Mutating a minibinder against a RelE/ParE family toxin

A phenylalanine set in a helix was the most distinctive residue of the site studied here, on a type II toxin-antitoxin system RelE/ParE family toxin from Thalassolituus. All structures and binding outcomes were computed, and none was checked by experiment.

Target sequence, possibly one domain of the toxin: MNGFRVSNAAMNDLRGVAACTERTWGGQQRRDYLRRIDETFHFLANNPSLGSHCDYIAADLRKYPCGSHVIYYELDATGIFVVRVLHREMDVSAEIG

Starting binder, 83 residues: MSSSEAKRRLKERALKRFRELAEDNGYTLTPTQERLLERGVERKVADMSPEEAESQLDELMDIFEKLLRSGNDAAINSFLRII

A model of the two together, with the target as the first chain:
């Protein structure tokens, strides 16, 4: 189990991360931060049970911290399905529920 | 206590706890792994409030302990590289 899929919502989240990181840190730091997120997706695909449960938001939802963001994902037949990538200060219930 | 001092103390405490987890599970961190751990903890502490950093580091310590118990060296290395 070593693959991942990214939802349309999570793709939009990542575009926002890219824009914000570039404004704050510049293009090289944006590339480095997005690379770290991508590496974390691969890590989770190979270790899908390591994320904490978020059952109070949705059944089978898990979360894993990555920098200033939190990766929300589910397990599926191919590995993981990345549902959202939200800033750690966001209200998760409002953003997902 | 100043925010800068709180962050310094948090960094020192977190590094000590990660190292204790490794030692308690019979795992000796290599010099490269030590540098990766220190870099990752410092980045967490620098990027957020002490309270947020402590919460994330506590979650990461739980994950680290699971990896140590599994004995999966490749997963431990990957974890330390991305923390």
């Amino acid at each position: 189990m070593n693959g991942f899929r990214v939802s349309n919502a999570a793709m939009n989240d990542l575009r926002g991360v890219a824009a914000c990181t570039e404004r704050t840190w510049g293009g090289q730091q944006r590339r480095d931060y997005l690379r770290r997120i991508d590496e974390t997706f691969h890590f989770l695909a190979n270790n899908p049970s390591l994320g904490s449960h978020c059952d109070y938001i949705a059944a089978d939802l898990r979360k894993y911290p990555c920098g200033s963001h939190v990766i929300y994902y589910e397990l599926d037949a191919t590995g993981i399905f990345v549902v959202r990538v939200l800033h750690r200060e966001m209200d998760v219930s409002a953003e997902i529920g | 206590m100043s925010s800068s001092e709180a962050k310094r103390r948090l960094k020192e405490r977190a590094l000590k706890r990660f190292r204790e987890l490794a030692e308690d599970n019979g795992y000796t961190l290599t010099p490269t792994q030590e540098r990766l751990l220190e870099r990752g903890v410092e980045r967490k502490v620098a990027d957020m409030s002490p309270e947020e950093a402590e919460s994330q580091l506590d979650e990461l310590m739980d994950i680290f302990e699971k990896l140590l118990r599994s004995g999966n060296d490749a997963a431990i290395n990957s974890f330390l590289r991305i923390i």

That phenylalanine, Phe43, shared its helix with Arg36 and Thr40. The target also presented Tyr64 and Pro65 on a strand, and Leu50, Gly67 and Arg88 in loops. A script chose the binder mutations, and each design was compared with the best so far, called the working design.

(1) F79L and I82F altered the binder's fourth helix, where Phe79 rested on the target's Phe43 and Ile82 on its Thr40 and Phe43. The predicted effect on binding was unfavorable, and both mutations were dropped. No reliable complex emerged. Shrinking one hydrophobic side chain while enlarging its neighbor may have spoiled the fit around Phe43.

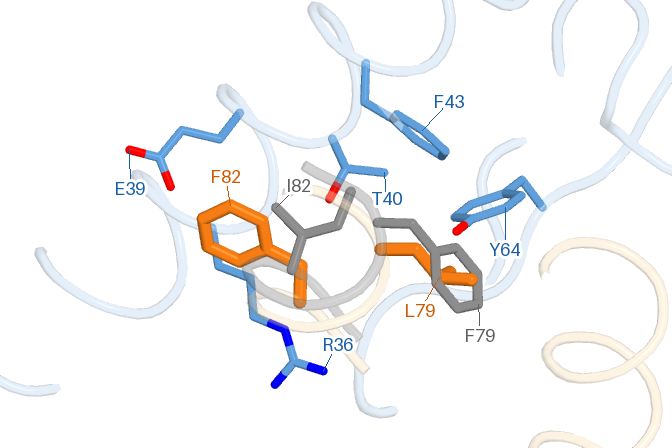
I82F and F79L near the target's Thr40 and Phe43, with old side chains in gray, new ones in orange and target residues in blue. Here and below, any dashes link polar atoms that lie close in one sampled model; a bond that most other predictions lack is treated as absent in the text.

(2) L60Y and L67F replaced leucines in the third helix that lay against the target's Pro65 and Leu50, respectively. With these mutations, the modelled complex seemed more loosely bound, and the starting design was retained. The binder could not be placed with confidence, perhaps because one or both rings were too bulky.

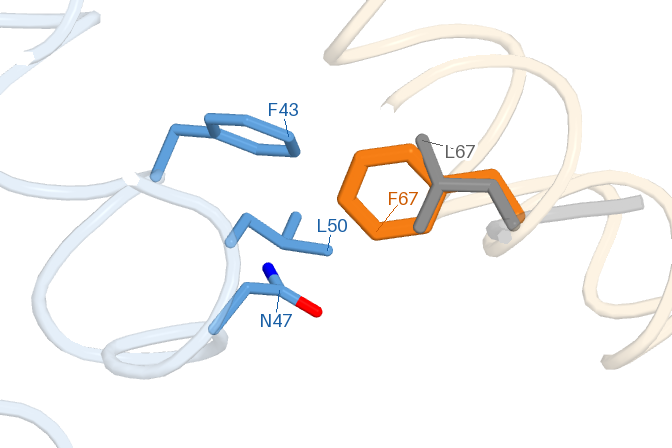
L67F, overlaid on the earlier design's pose, near the target's Phe43 and Leu50.

(3) E52D shortened a third-helix glutamate that formed a salt bridge with the target's Arg88, close to the like-charged Glu89. S78Q lengthened a fourth-helix serine touching the target's Phe43. In their presence, predicted binding appeared enhanced, and this became the working design. Asp52, still near Glu89, kept the bridge and now also packed against Arg88, while Gln78 stayed on Phe43. Closer packing at either position could explain the gain.

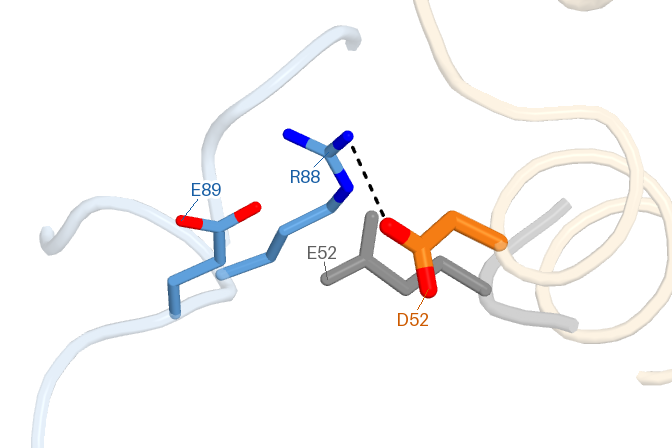
E52D beside the target's Arg88 and Glu89.

(4) Q56M changed a third-helix glutamine that lay on the target's Pro65 and hydrogen-bonded to its Gly67 backbone. A75M enlarged a fourth-helix alanine that grazed the target's Phe43 and Asn47. The computed effect was strongly unfavorable, and neither was kept. The binding mode became uncertain. Methionine could not replace the glutamine's hydrogen bond, and may have crowded position 75.

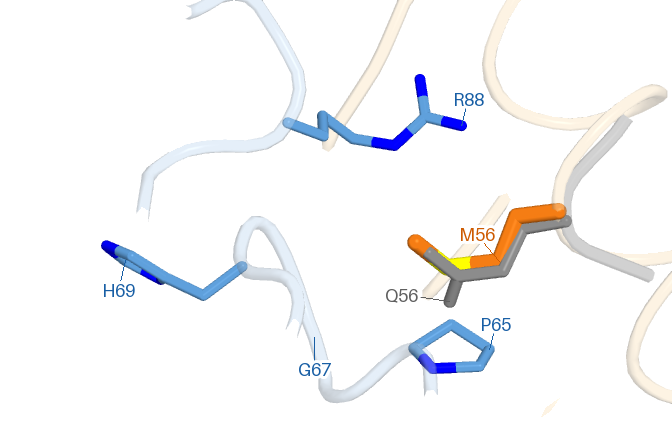
Q56M near the target's Pro65 and Gly67.

(5) R43D reversed the charge of the binder's Arg43, in the second helix near the target's Arg36, while F79V removed a ring that lay on the target's Phe43. The modelled complex seemed less tightly bound, so design 3 stood. No dependable placement was found. Any relief of charge repulsion may have been outweighed by lost aromatic packing, as Phe79 had also been shrunk in design 1.

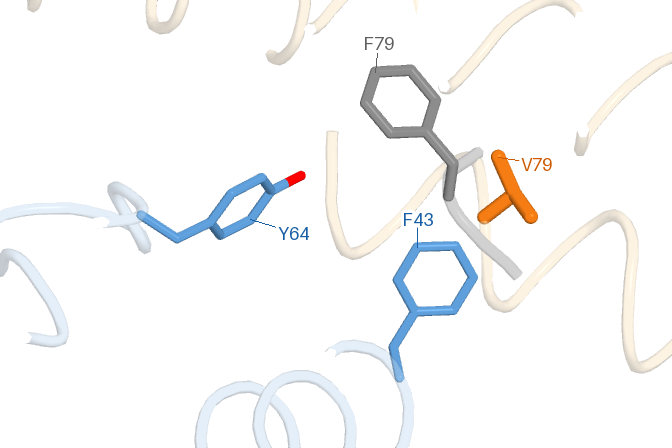
F79V near the target's Phe43 and Tyr64.

(6) Q78A and I82A trimmed fourth-helix side chains that both covered the target's Phe43, with Ile82 also reaching its Thr40. Predicted binding appeared greatly diminished, and the pair was discarded. The model no longer settled on a complex, probably because alanines left too much of the target's ring uncovered.

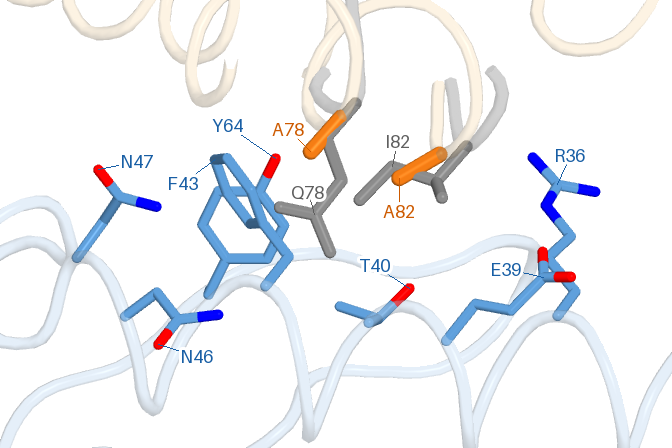
I82A and Q78A around the target's Thr40 and Phe43.

(7) D47E extended a second-helix aspartate that only brushed the target's Ser68, and I83L changed the terminal residue, which had no lasting target contact. The predicted effect was favorable, and both entered the working design. Glu47 formed a salt bridge with the target's Arg36 and packed against its Gly67, and the Leu83 backbone also hydrogen-bonded to Arg36. Elsewhere, the binder's Leu60 reached the target's Tyr64, although Gln56 lost its hydrogen bond and Lys44 came near the like-charged Arg36. The extra methylene plausibly brought the acid within reach of the arginine.

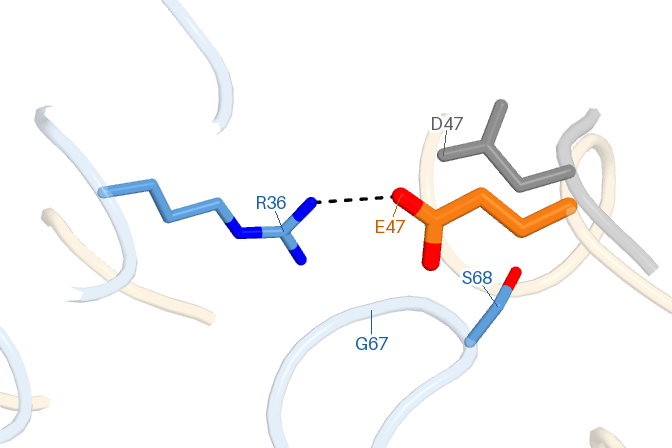
D47E near the target's Arg36, Gly67 and Ser68.

(8) K66E reversed the charge of a third-helix lysine resting on the target's Leu50. I82R replaced the isoleucine that packed against the target's Glu39, Thr40 and Phe43 and bonded to its Arg36 through the backbone. With these mutations, the modelled complex seemed far more loosely bound, and they were set aside. No credible arrangement was obtained. Despite the nearby Glu39, a long, charged arginine may have suited the surface around Phe43 poorly.

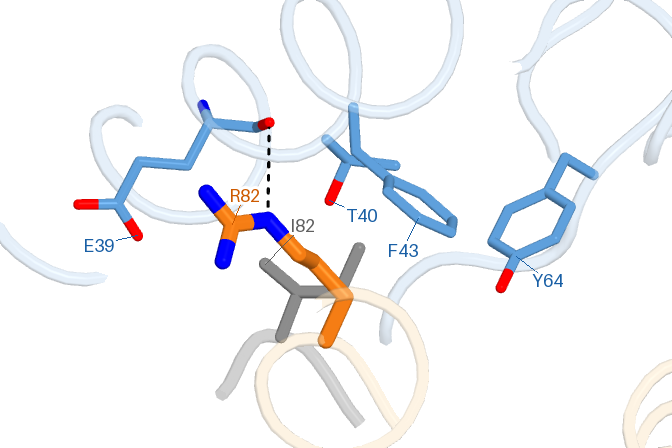
I82R near the target's Glu39, Thr40 and Phe43.

(9) T32E altered a second-helix threonine with no persistent target contact, and M48L a loop methionine lying on the target's Arg88. In their presence, computed binding appeared enhanced, and both were carried forward. Glu32 stayed clear of the target, Leu48 only skimmed its Gly67, Ser68 and Arg88, and the binder's Leu83 lost its hydrogen bond. These contacts did not explain the improvement.

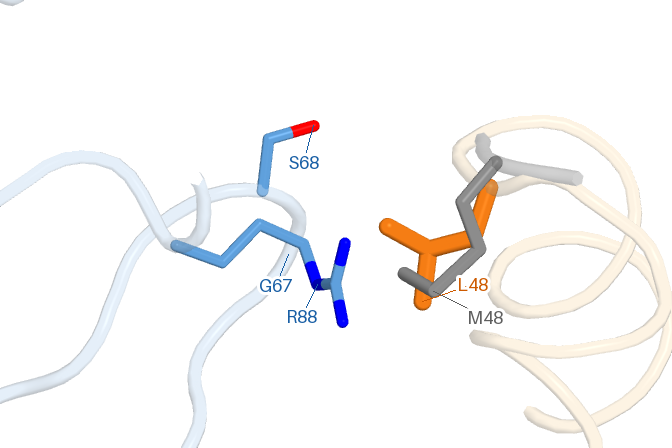
M48L near the target's Gly67, Ser68 and Arg88.

(10) E47P replaced the glutamate paired with the target's Arg36, and I82A cut back the side chain on its Glu39, Thr40 and Phe43. The predicted effect was highly unfavorable, leaving design 9 in place. The complex was poorly defined. Proline removed the charge and could have distorted the second helix, while alanine probably gave up hydrophobic packing.

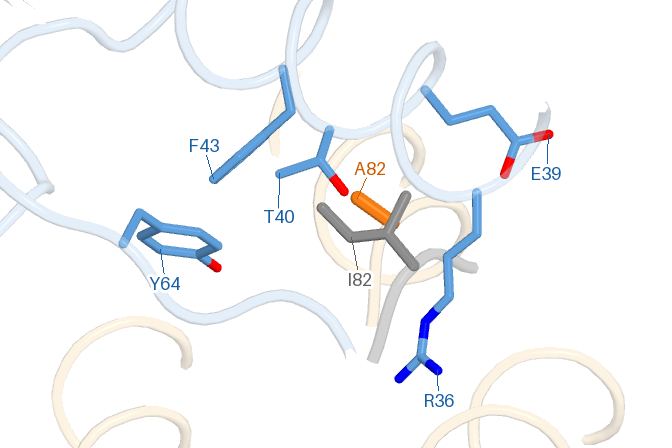
I82A near the target's Glu39, Thr40 and Phe43.

(11) E47I and I82H revisited the same salt bridge and the same contact with the target's helix. The modelled complex seemed much more weakly held, and neither mutation was adopted. Again the binder's position was unresolved. Isoleucine offered Arg36 no countercharge, and histidine's flat, polar ring was probably a poor substitute for a branched hydrocarbon.

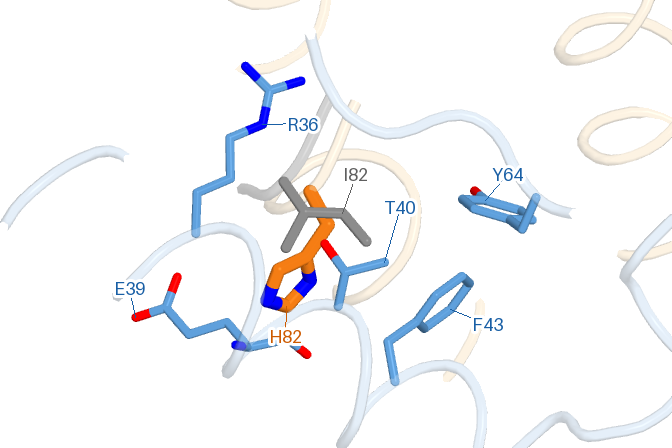
I82H near the target's Thr40, Phe43 and Tyr64.

(12) D52W replaced the aspartate bridged to the target's Arg88, and Q56M the glutamine on its Pro65. Predicted binding appeared diminished, so the working design was unchanged. Trp52 packed against the target's Arg88 and Glu89, Met56 against its Pro65 and Arg88, and the binder's Ser55 hydrogen-bonded to Arg88. However, the binder's Leu60, Leu67 and Ile82 lost touch with Tyr64, Phe43 and Glu39, respectively. The new contacts apparently did not make up for these losses and the missing salt bridge.

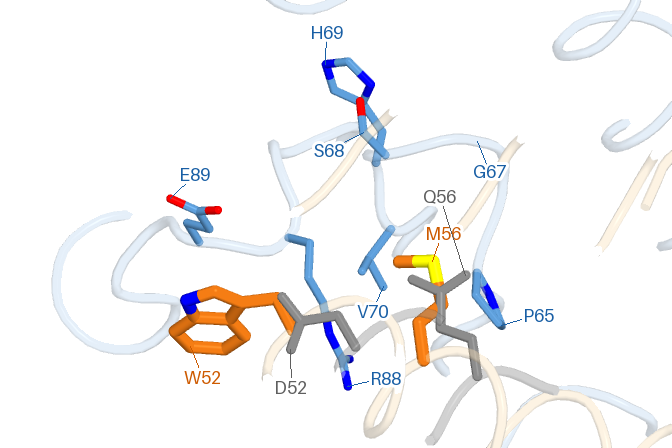
Q56M and D52W near the target's Pro65, Arg88 and Glu89.

(13) E47D shortened the partner of the target's Arg36. In the third helix, K66L replaced a lysine just touching the target's Leu50, and L67R a leucine packed against its Phe43 and Leu50. The computed effect was markedly unfavorable, and all three were rejected. No trustworthy complex resulted. Arginine probably put a charge into a hydrophobic contact, and aspartate had not bridged to Arg36 before design 7.

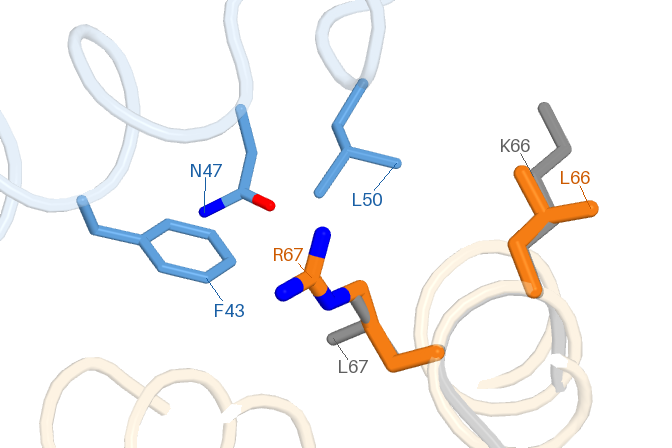
L67R and K66L, overlaid on the earlier design's pose, near the target's Phe43 and Leu50.

(14) A75R enlarged the alanine at the edge of the target's Phe43 and Asn47, while Q78N shortened the glutamine lying on Phe43. With this pair, the modelled complex seemed far more loosely bound, and design 9 was retained. Arg75 hydrogen-bonded to Asn47 and Asn78 still met Phe43, but the binder's Leu67 lost contact with that ring. A larger residue at position 75 may have disturbed the neighboring packing.

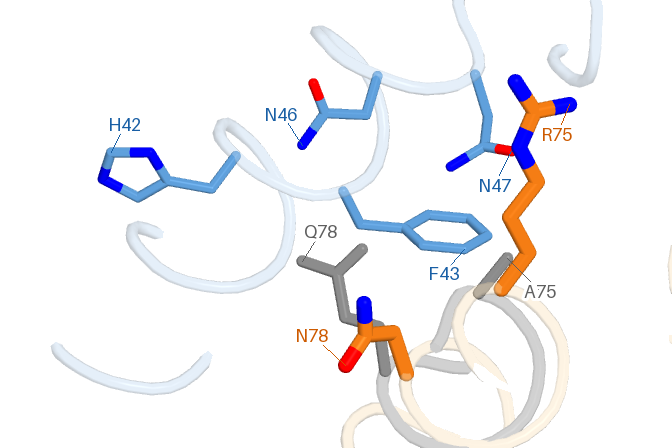
Q78N and A75R near the target's Phe43 and Asn47.

(15) R9I changed a first-helix arginine without steady target contact, and I63V took a methyl group from a third-helix residue on the target's Leu50 and Tyr64. In their presence, predicted binding appeared enhanced, giving a new working design. Val63 kept both partners, and Ile9 gained none. A subtly better fit or an effect on the binder's fold was possible, but the contacts showed no cause.

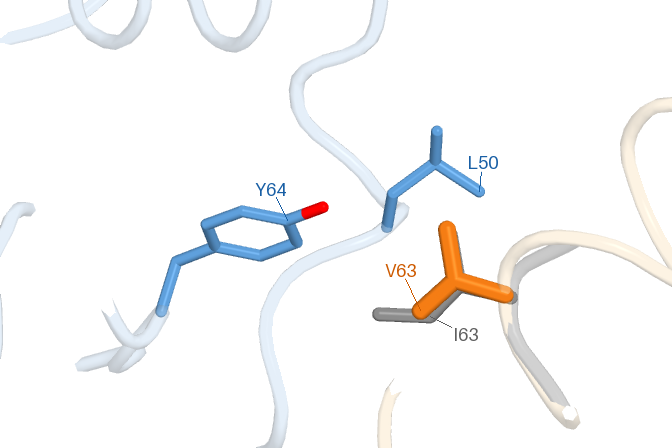
I63V beside the target's Leu50 and Tyr64.

(16) K11R and A14S altered first-helix residues that did not engage the target, and K44N neutralized a second-helix lysine near the target's Arg36. The predicted effect was favorable, and all three were kept. Arg11 and Ser14 remained outside the interface, Asn44 lightly touched Arg36, and the backbones of the binder's Ile82 and Leu83 regained hydrogen bonds to that arginine. Reduced repulsion was a likely contributor, although K44N was not tested alone.

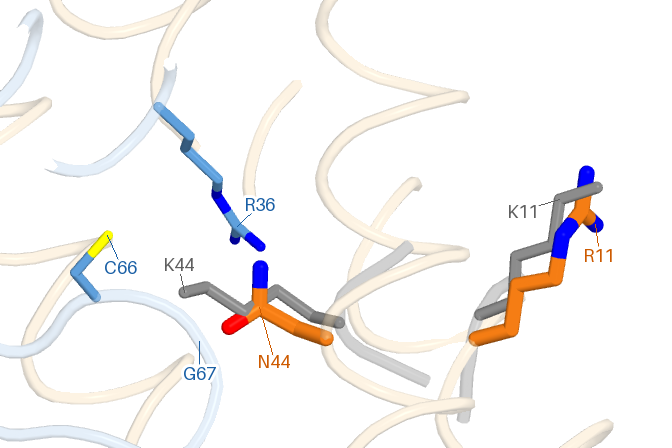
K44N and K11R, with the target's Arg36, Cys66 and Gly67.

(17) L48H replaced the loop leucine, now packed against the target's Ser68 and Arg88. E59Q neutralized a third-helix glutamate that hydrogen-bonded to the target's Ser52 and lay on its Pro65. The modelled complex seemed more loosely bound, and design 16 stood. His48 hydrogen-bonded to the target's Arg88 and Gly67 backbone, but Gln59 disengaged. The binder's Gln56 also lost the bond to Gly67 that it had recovered, and Leu60 left Pro65. The third helix's losses seemed to outweigh the histidine's bonds.

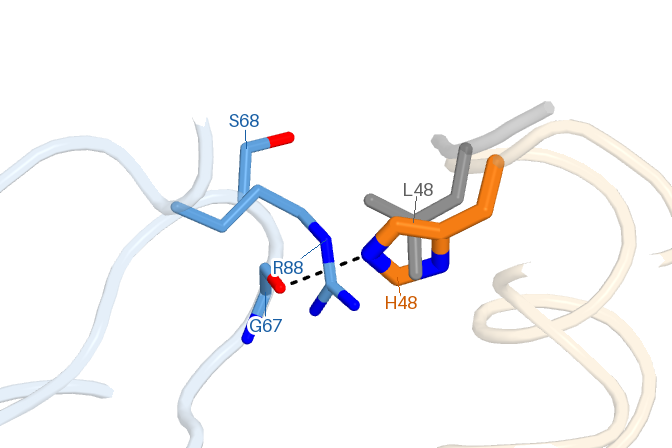
L48H near the target's Gly67, Ser68 and Arg88.

(18) A75N changed the alanine bordering the target's Phe43 and Asn47, and I82K the isoleucine on its Glu39, Thr40 and Phe43. Predicted binding appeared sharply diminished, and both were dropped. Asn75 hydrogen-bonded to Asn47. Lys82 kept the backbone bond to Arg36, left Glu39, and lay along Thr40, Phe43 and Tyr64, hydrogen-bonding to the last. The added bonds may not have repaid the cost of burying polar groups.

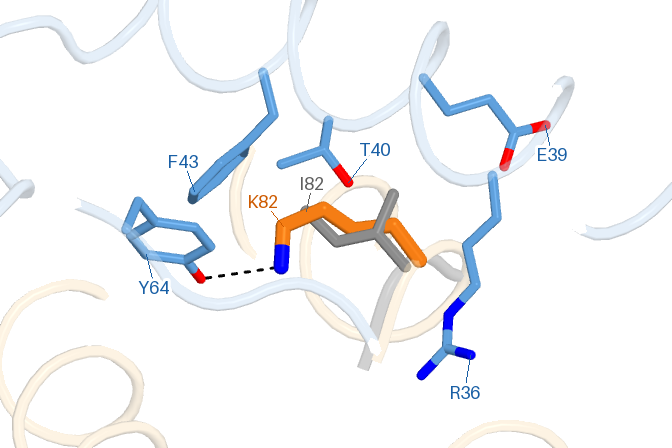
I82K near the target's Thr40, Phe43 and Tyr64.

(19) N44E altered the asparagine grazing the target's Arg36, E59I the glutamate on its Ser52 and Pro65, and L83W the terminal leucine whose backbone bonded to Arg36. The computed effect was strongly unfavorable, and none was adopted. Glu44 made no stable contact, Ile59 kept Pro65 but lost Ser52, and Trp83 preserved the backbone bond. The binder's Glu47 lost its salt bridge, while Leu48 and Leu60 withdrew from the target's Ser68 and Tyr64. The lost polar pairings probably contributed, and Glu44 may have repelled nearby Glu47.

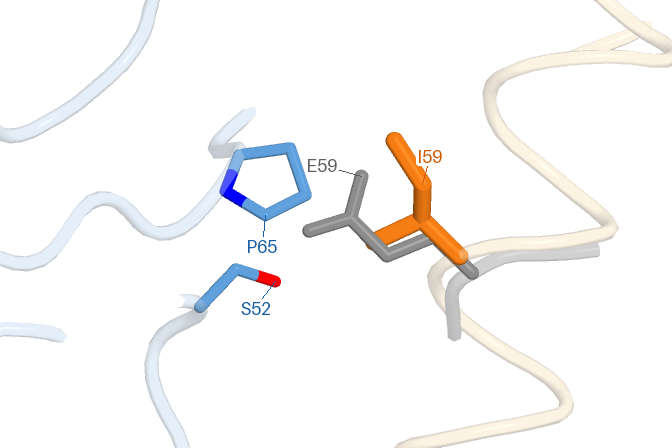
E59I beside the target's Ser52 and Pro65.

Design 16 was the best overall, with a confidently modelled interface and predicted binding far better than the start. It carried R9I, K11R, A14S, T32E, K44N, D47E, M48L, E52D, I63V, S78Q and I83L.

Final binder: MSSSEAKRILRERSLKRFRELAEDNGYTLTPEQERLLERGVERNVAELSPEDAESQLDELMDVFEKLLRSGNDAAINQFLRIL

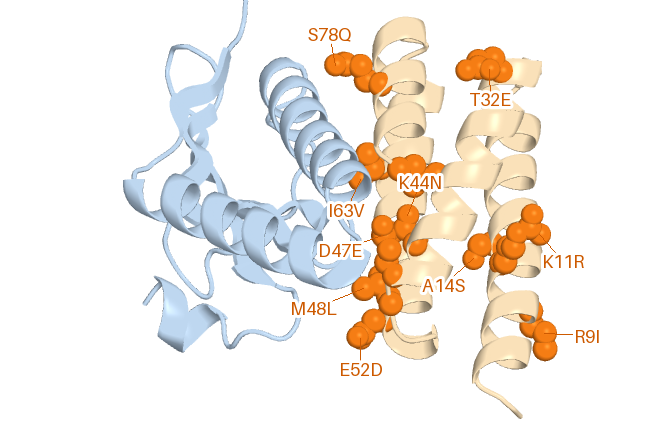
The whole final complex, with the target in pale blue, the binder in pale orange and side chains that differ from the start as orange spheres.

Because mutations always came in groups, the preferences of single positions remained inferences. The predictions favored hydrophobic cover for the target's Phe43, Leu50, Tyr64 and Pro65, supplied by the binder's Leu60, Val63, Leu67, Phe79 and Ile82, with Gln78 alongside. Around this core, they favored acids of suitable reach: Glu47 for the target's Arg36, Asp52 for its Arg88 and Glu59 for its Ser52. Gln56 bonding to the target's Gly67 backbone, a neutral Asn44 and a loop leucine at 48 completed the preferred interface.

The predictions disfavored designs that replaced Ile82, shrank Phe79, enlarged Ala75, put aromatic rings at 60 and 67 or a charge at 67, or gave up any of those acids. New hydrogen bonds did not rescue predicted binding when established packing or salt bridges were lost.